The target is the protein component of ribonuclease P, the enzyme that trims precursor tRNAs, from the Bacteroidota/Chlorobiota group. The site spans a strand, the acidic loop after it, and the C-terminal helix and tail.

Target sequence: MILRGKDNFTRIFSEARPVYGKQIDMRYIFFDDPAEGFKIAFIAGKKTGKAARRNRIKRLMREAYRLNRHNLEKSVAESGVGFHGALIARRSDTSYKTVEQDIIKLLDRAAKDPILAGAGQ

Starting binder, a nanobody: EVQLQASGGGLVQAGGSLRLSCAASRSLSSTVLVGWYRQAPGKQRELVASILGRSRTKYPDSVKGRFAISRDNAENTVYLQMNSLKPEDTAVYYCNTRSSSGAEFWGQGTQVTVSS

This is the structural model for those sequences.
């Protein structure tokens, strides 16, 4: 489930499609090979604050993901593709409610990505 | 970037079959969605087959059961098998690929003409 490895992070930041929330961004890649699995990372760079603040925002993102993940995970599983994604905090001085609102919208947009519907447009 | 070359079109009698090929200039392993589209004179381009990942196919009702898409990553080629062809299938056929980043690439079209 957790995305790991330098090459995978490089790919996410160089090749993945960005989707922007108010304070959280998402990047993700689909793979034709389902053996790539479903993997996601929660990222707060050093620019977002001190370690304690970064750990807090990562925890908030994980909780919001856990509560709202089902539609995305189902859509990807039914499509038979691999998925690597990252949820990226741009700041750490925000409430859980704000984090969850962004996460809900970001996950919904990924679950409705035209690629998963099999439309080429 | 991916360059796509579609081929295999031609003139065929109704009830006949054709197999279209779309050769990619680079590996298709980073390509998640492949599709075949067609455009008849005076009409909008429409999807006639897609394959998501390695096996998830989709067809509109107008060709379901008659057309079959497949991909061969080892040959960097996508195929469209068209059976039981009808005059209404007459169109220019295009292949299309989409990477996970949303990058979209189109092949040049190949003409399919089905005579009655």
């Amino acid at each position: 489930m957790i995305l790991r490895g330098k090459d995978n992070f490089t790919r996410i930041f160089s090749e993945a499609r960005p989707v922007y929330g108010k304070q959280i961004d998402m990047r993700y890649i689909f793979f034709d090979d389902p053996a790539e699995g479903f993997k996601i990372a929660f990222i707060a760079g050093k620019k977002t604050g001190k370690a304690a603040r970064r750990n807090r925002i990562k925890r908030l993102m994980r909780e919001a993901y856990r509560l709202n993940r089902h539609n995305l995970e189902k859509s990807v599983a039914e499509s038979g593709v691999g998925f690597h994604g990252a949820l990226i905090a741009r700041r750490s001085d925000t409430s859980y409610k704000t984090v969850e609102q962004d996460i809900i919208k970001l996950l919904d947009r990924a679950a409705k990505d035209p690629i998963l519907a099999g439309a080429g447009q | 970037e991916v360059q796509l070359q579609a081929s295999g079109g031609g003139l065929v009698q109704a009830g006949g079959s054709l197999r279209l090929s779309c050769a990619a200039s680079r590996s298709l392993s980073s390509t998640v969605l492949v599709g075949w589209y067609r455009q008849a004179p005076g009409k909008q381009r429409e999807l006639v087959a897609s394959i998501l990942g390695r096996s998830r196919t989709k067809y509109p009702d107008s060709v379901k059961g008659r057309f079959a898409i497949s991909r061969d990553n080892a040959e960097n080629t996508v195929y469209l098998q068209m059976n039981s062809l009808k005059p209404e299938d007459t169109a220019v056929y295009y292949c299309n690929t989409r990477s996970s980043s949303g990058a979209e690439f189109w092949g040049q079209g190949t003409q399919v003409t089905v005579s009655s």

Residues are numbered sequentially along each chain, not by an antibody scheme, and swaps are always in the binder. Every structure and effect on binding here comes from computation, with nothing measured at the bench.

At the start, the binder's V32 and L33 in CDR1 and L52 in CDR2 lie against a hydrophobic patch around target I115. Binder R54 forms salt bridges with target D32 and D33, and CDR3 touches target I29, F30 and I115.

## Design 1

What does S29R/R54W/S101W do to the starting binder?

Prediction: It should strengthen binding, and becomes the current lead. In CDR1, R29 packs on target F31, makes a backbone hydrogen bond with D32 and pairs with E36, though it nears the like-charged target R11. In CDR2, W54 trades the salt bridges to target D32 and D33 for hydrogen bonds to D32, still packing on both. In CDR3, W101 lies against target R17, which serine only brushed. No single swap can be given the credit.

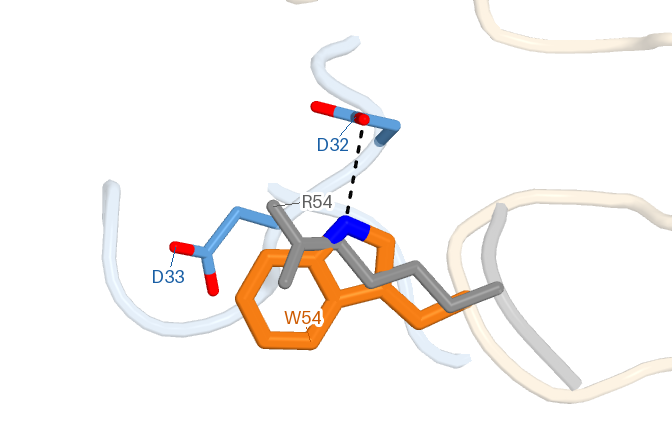
R54W beside target D32 and D33, with the old side chain gray, the new one orange and target residues blue. Throughout, dashed lines are the polar contacts of just the one model drawn; the text goes by what most predictions agree on, which may be fewer bonds.

## Design 2

What happens with R98Y in CDR3?

Prediction: Binding is expected to weaken greatly. Binder R98 only grazes target I115, yet the tyrosine version has no reliable pose. So light a contact does not explain the loss.

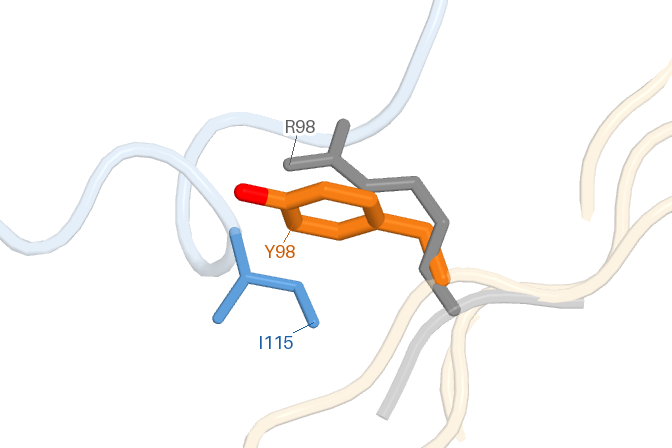
R98Y near target I115, laid onto the earlier pose.

## Design 3

How does G53Q/R98Q fare?

Prediction: The pair is predicted to weaken binding sharply, leaving the binder's placement uncertain. G53 in CDR2 skims target D32, G80 and V81, so a side chain there may be crowded, but the change at 98 could also be responsible.

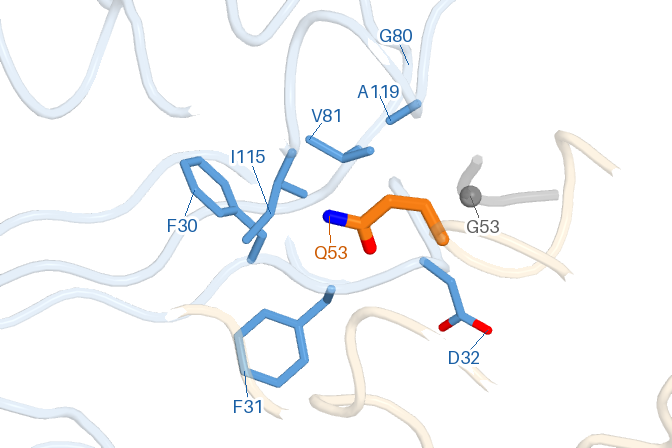
G53Q among target D32, G80 and V81.

## Design 4

What comes of S30A/L33S/R98K?

Prediction: Modelled binding is much weaker, and no dependable pose emerges. In the current lead, S30 rests on target F31 and L33 on target I115, G118 and A119. Serine at 33 probably gives up useful hydrophobic cover, although the swaps at 30 and 98 cloud that reading.

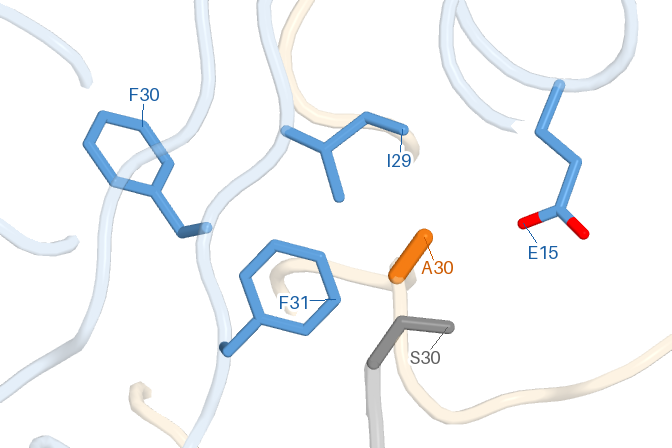
S30A near target I29, F30 and F31.

## Design 5

What is the effect of R29S/G53R/W101A?

Prediction: These swaps should weaken binding severely, and the complex cannot be modelled with confidence. They remove the arginine that pairs with target E36 and the ring that lies on target R17, while adding a long side chain near target V81. Any of these could contribute.

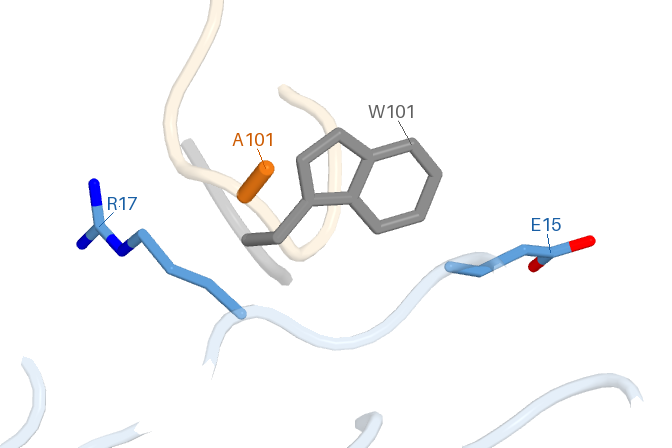
W101A near target E15 and R17, laid onto the earlier pose.

## Design 6

How does binding respond to R29L/L52H/W54L?

Prediction: It is computed to weaken greatly, with no settled pose. Binder L52 packs on target V81 and L116, nonpolar neighbours that may suit histidine less well. The new leucines at 29 and 54 also lack polar groups for the target's acidic loop.

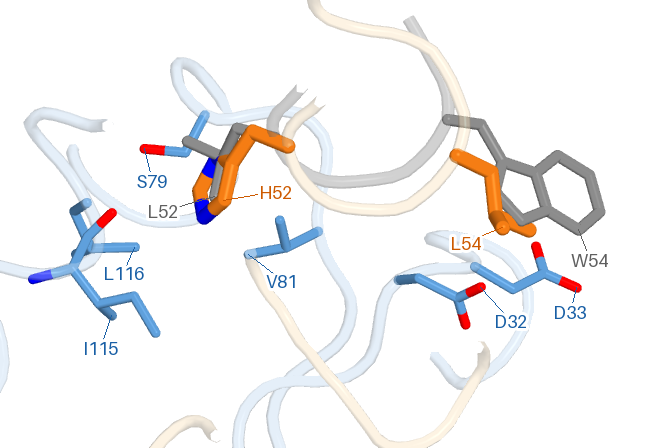
L52H and W54L near target D32, D33, V81 and L116, laid onto the earlier pose.

## Design 7

What about L52W/K58V, both in CDR2?

Prediction: The pair is expected to weaken binding, and its pose is uncertain. Tryptophan may be too bulky where leucine meets target V81 and L116. Valine's side chain cannot replace the hydrogen bonds from K58 to the backbone of target A117 and A119.

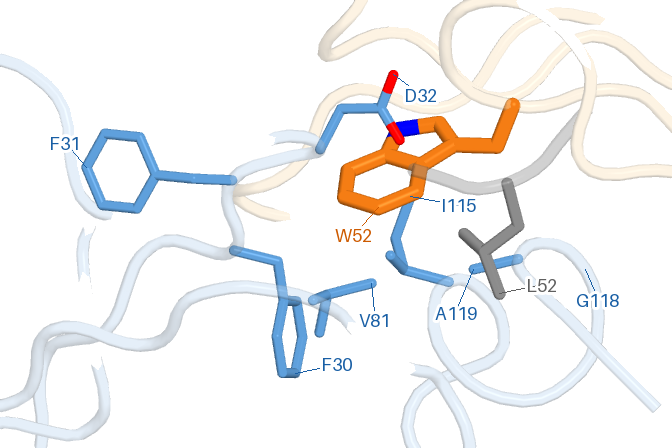
L52W near target F30, V81 and I115.

## Design 8

Where does L28F/G53D/R56N leave the binder?

Prediction: Its computed binding is far weaker, without a trustworthy pose. Binder L28 and G53 both brush target D32, so aspartate at 53 could bring two negative charges together. Asparagine may also be too short for the hydrogen bond R56 makes to the backbone of target L116.

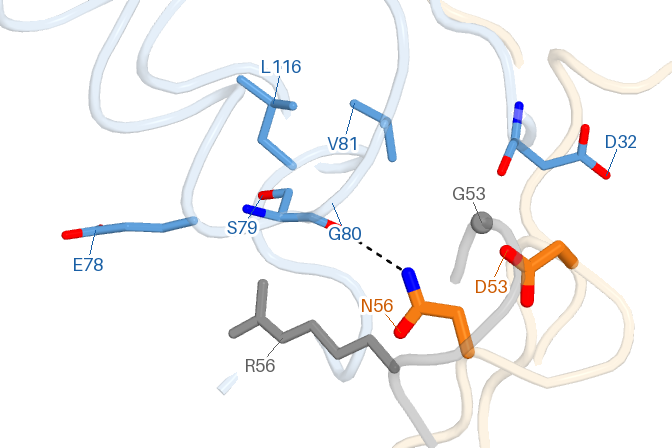
R56N and G53D near target D32, S79, V81 and L116.

## Design 9

What follows from L33Y/S100Y?

Prediction: A large weakening of binding is predicted, and the binder finds no clear placement. L33 already fits against target I115, G118 and A119, while S100 in CDR3 packs on target F30 and hydrogen-bonds to its backbone. One or both spots may lack room for a ring.

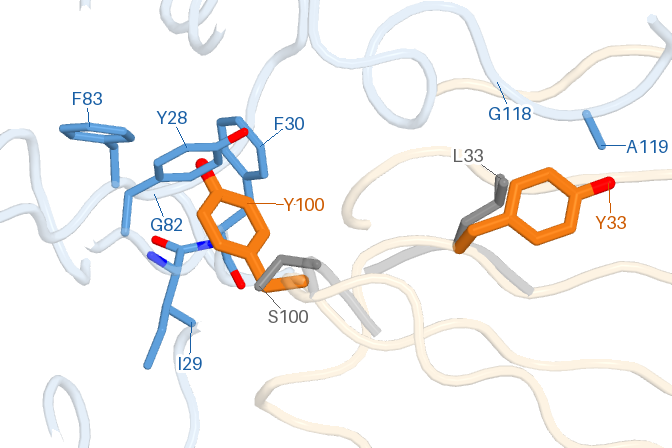
S100Y and L33Y near target F30, G118 and A119, laid onto the earlier pose.

## Design 10

How does K58R/S100L compare with the current lead?

Prediction: It should weaken binding substantially, and yields no credible pose. Arginine keeps the charge at 58 but changes the shape of the group meeting the backbone of target A117 and A119. Leucine at 100 lacks serine's hydroxyl for the target F30 backbone, which may be the greater loss.

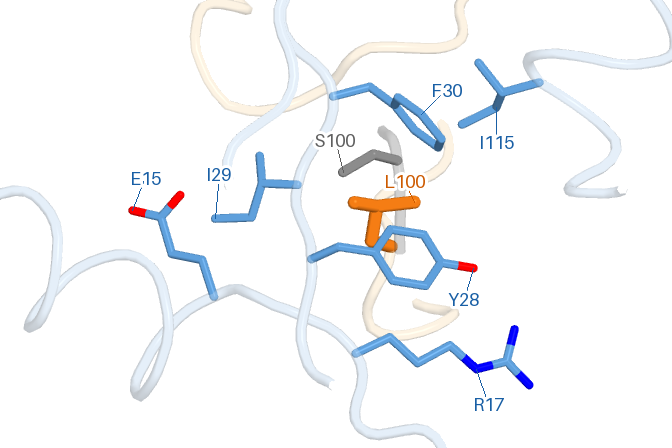
S100L near target Y28, I29 and F30.

## Design 11

What does W54K do by itself?

Prediction: It is predicted to strengthen binding, and is carried forward as the current lead. Lysine gives up tryptophan's packing on target D32 and a hydrogen bond to it, but keeps the backbone-to-backbone bond and adds a salt bridge with target D33. Binder R56 also comes to rest on target S79. A positive charge appears to suit this acidic loop better than a ring.

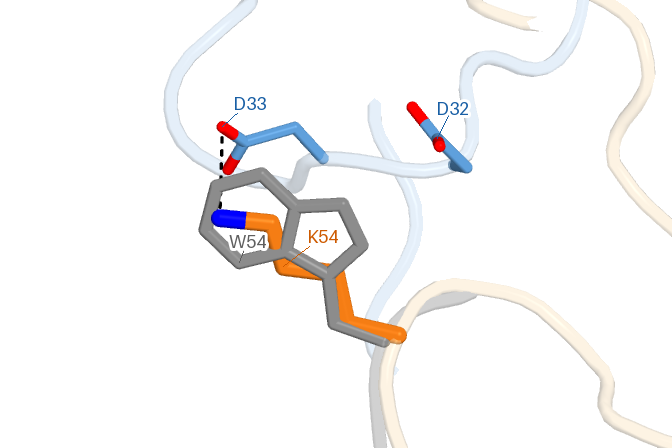
W54K beside target D32 and D33.

## Design 12

What results from R98Y/G102D in CDR3?

Prediction: Modelled binding weakens. The pose shifts, with Y98 packing on target D113, P114 and I115 and hydrogen-bonding to D113. D102 only brushes target R17, where glycine had no steady contact. Binder R29 loses its hold on target F31 and D32, which may offset the tyrosine's new contacts.

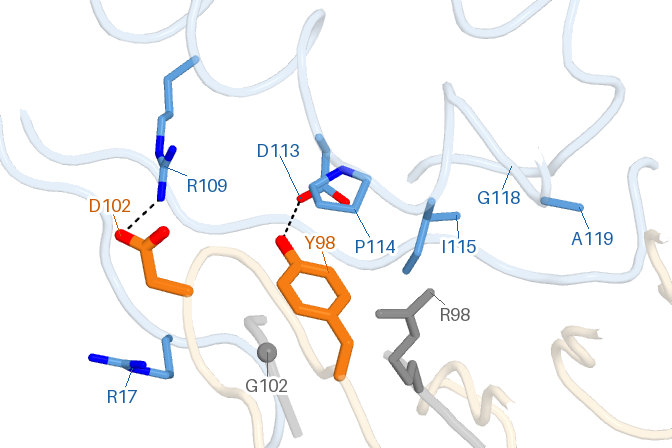
R98Y and G102D near target R17, D113, P114 and I115.

## Design 13

And R98Y/S99D?

Prediction: This pair is expected to weaken binding greatly, with the pose unresolved. Binder R98 and S99 both touch target I115 lightly. A carboxylate may sit poorly beside that nonpolar residue, but R98Y alone did as badly in the previous lead.

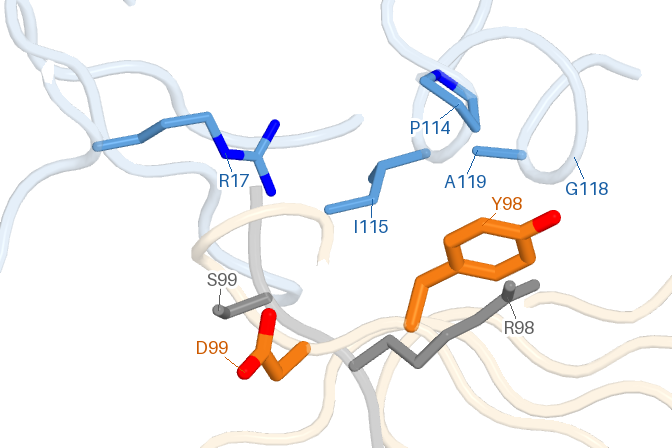
R98Y and S99D near target R17, P114 and I115.

## Design 14

What does R29S/L52T/R98Y bring?

Prediction: Computed binding becomes much weaker, and no convincing pose appears. Alongside the tyrosine near target I115, serine removes the salt bridge to target E36, and threonine shortens the side chain that packs on target L116. This design alone cannot separate their effects.

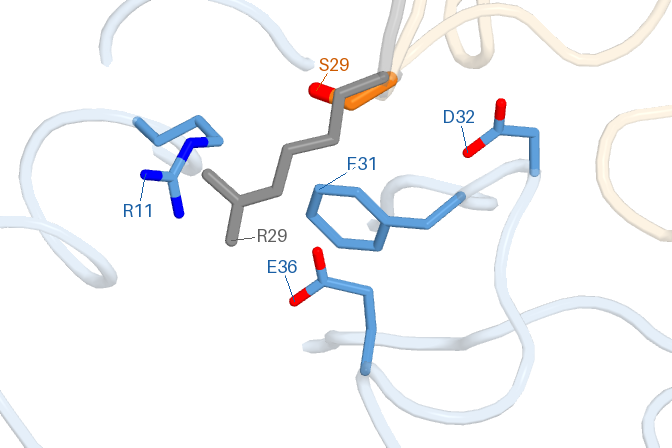
R29S near target R11, F31, D32 and E36, laid onto the earlier pose.

## Design 15

What does R98Y alone do now that the binder carries K54?

Prediction: It should again weaken binding sharply, leaving no reliable pose. Lysine at 54 is evidently not enough to accommodate the ring, and arginine's faint contact with target I115 still offers no explanation.

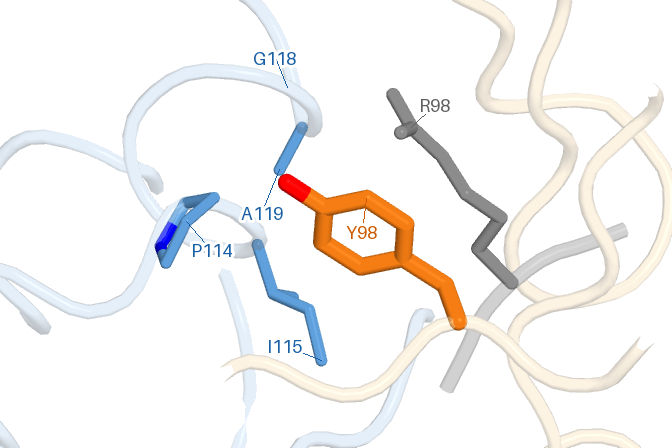
R98Y near target P114, I115, G118 and A119.

## Design 16

How does R29S/R98Y turn out?

Prediction: The pair is predicted to strengthen binding greatly, and becomes the current lead. The pose shifts and Y98 packs on target P114 and I115, a nonpolar surface suited to a ring. S29 drops arginine's contacts with target F31, D32 and E36, escapes the like charge of R11, and merely brushes E15. Binder T31 gains packing on target I29 and L52 on F30, while binder S30 and V32 lose packing.

Design 15 differs only in keeping R29, so that arginine may oppose the pose tyrosine needs. Design 14 differs only by L52T, which suggests that leucine at 52 is needed too.

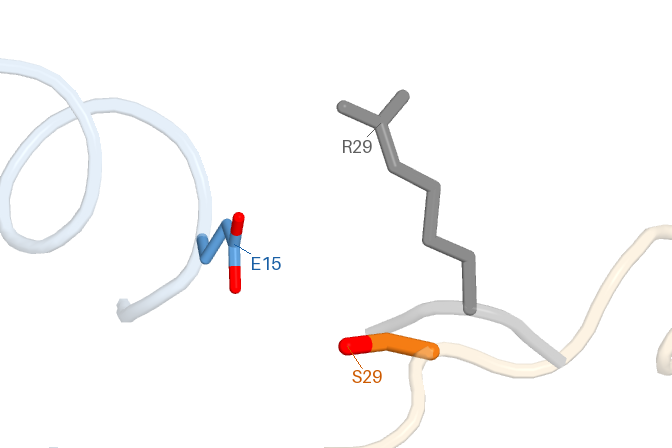
R29S near target E15, with the old binder laid onto the new pose.

## Design 17

What is the effect of G102D/A103R in CDR3?

Prediction: Binding is computed to weaken greatly. G102 grazes target R109 and A103 has no steady contact, and neither new residue finds a lasting partner. Binder S100 loses hydrogen bonds with target Y28 and R109, and L52 leaves target F30, although Y98 gains a bond to target D113. The swaps may act indirectly, by reshaping the loop.

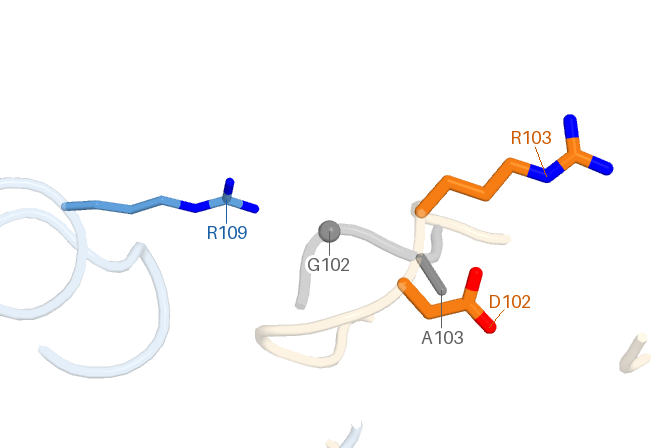
G102D and A103R near target R109.

## Design 18

How does T31F/V34L/R56N fare?

Prediction: It is expected to weaken binding a great deal. The pose shifts, and F31 in CDR1 only skims target D32, whereas threonine packed on target I29. Position 34 makes no steady contact either way. N56 keeps the hydrogen bond to the backbone of target S79 but loses arginine's packing on target D32 and V81. New packing by binder V32 apparently does not compensate.

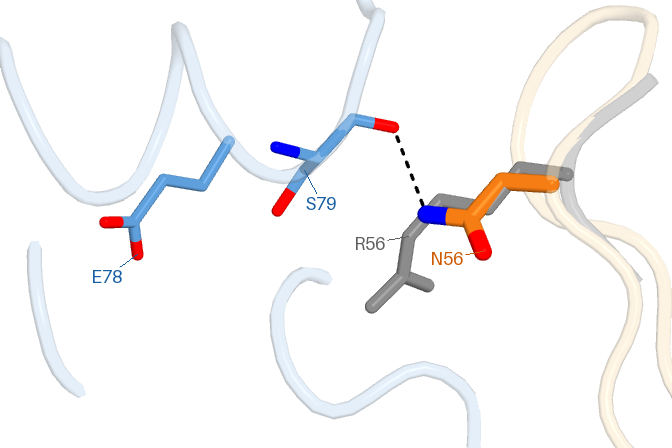
R56N near target E78 and S79, with the old binder laid onto the new pose.

## What the target wants

The best overall is design 16, which differs from the start by R54K/R98Y/S101W. It has a confidently modelled interface and much stronger predicted binding.

Final sequence: EVQLQASGGGLVQAGGSLRLSCAASRSLSSTVLVGWYRQAPGKQRELVASILGKSRTKYPDSVKGRFAISRDNAENTVYLQMNSLKPEDTAVYYCNTYSSWGAEFWGQGTQVTVSS

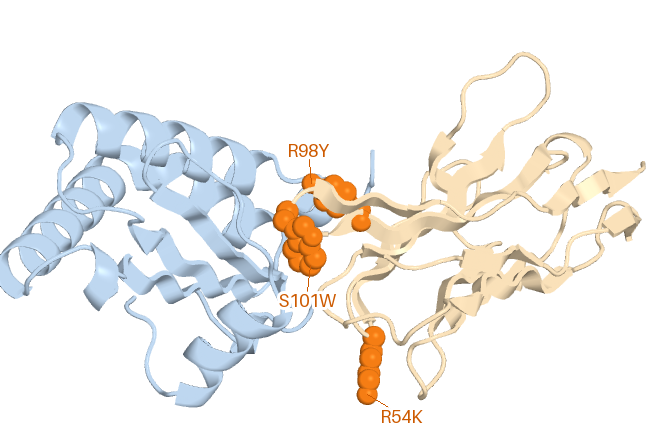
The final complex, with the target pale blue, the binder pale orange and side chains that differ from the start as orange spheres.

The predictions favor hydrophobic cover around target I115, supplied by binder L33, L52 and Y98. The tyrosine helps only in the design that also has serine at 29 and leucine at 52. Binder T31 packs on target I29 and W101 on target E15, A16 and R17, though neither is tested alone.

Around this core, the predictions favor side chains that can hydrogen-bond: binder S100 to the backbone of target Y28, R56 to that of S79, and Y37 and S50 to that of the tail, where K58 also packs. Lysine is preferred to tryptophan at 54, although in the final pose it makes only a backbone hydrogen bond to target D32.

They argue against pairing R29 with Y98, and against threonine at 52. More tentatively, because these swaps come in groups, they disfavor replacing G53 or L33, enlarging S100, shortening R56, and adding aspartate at 99 or 102.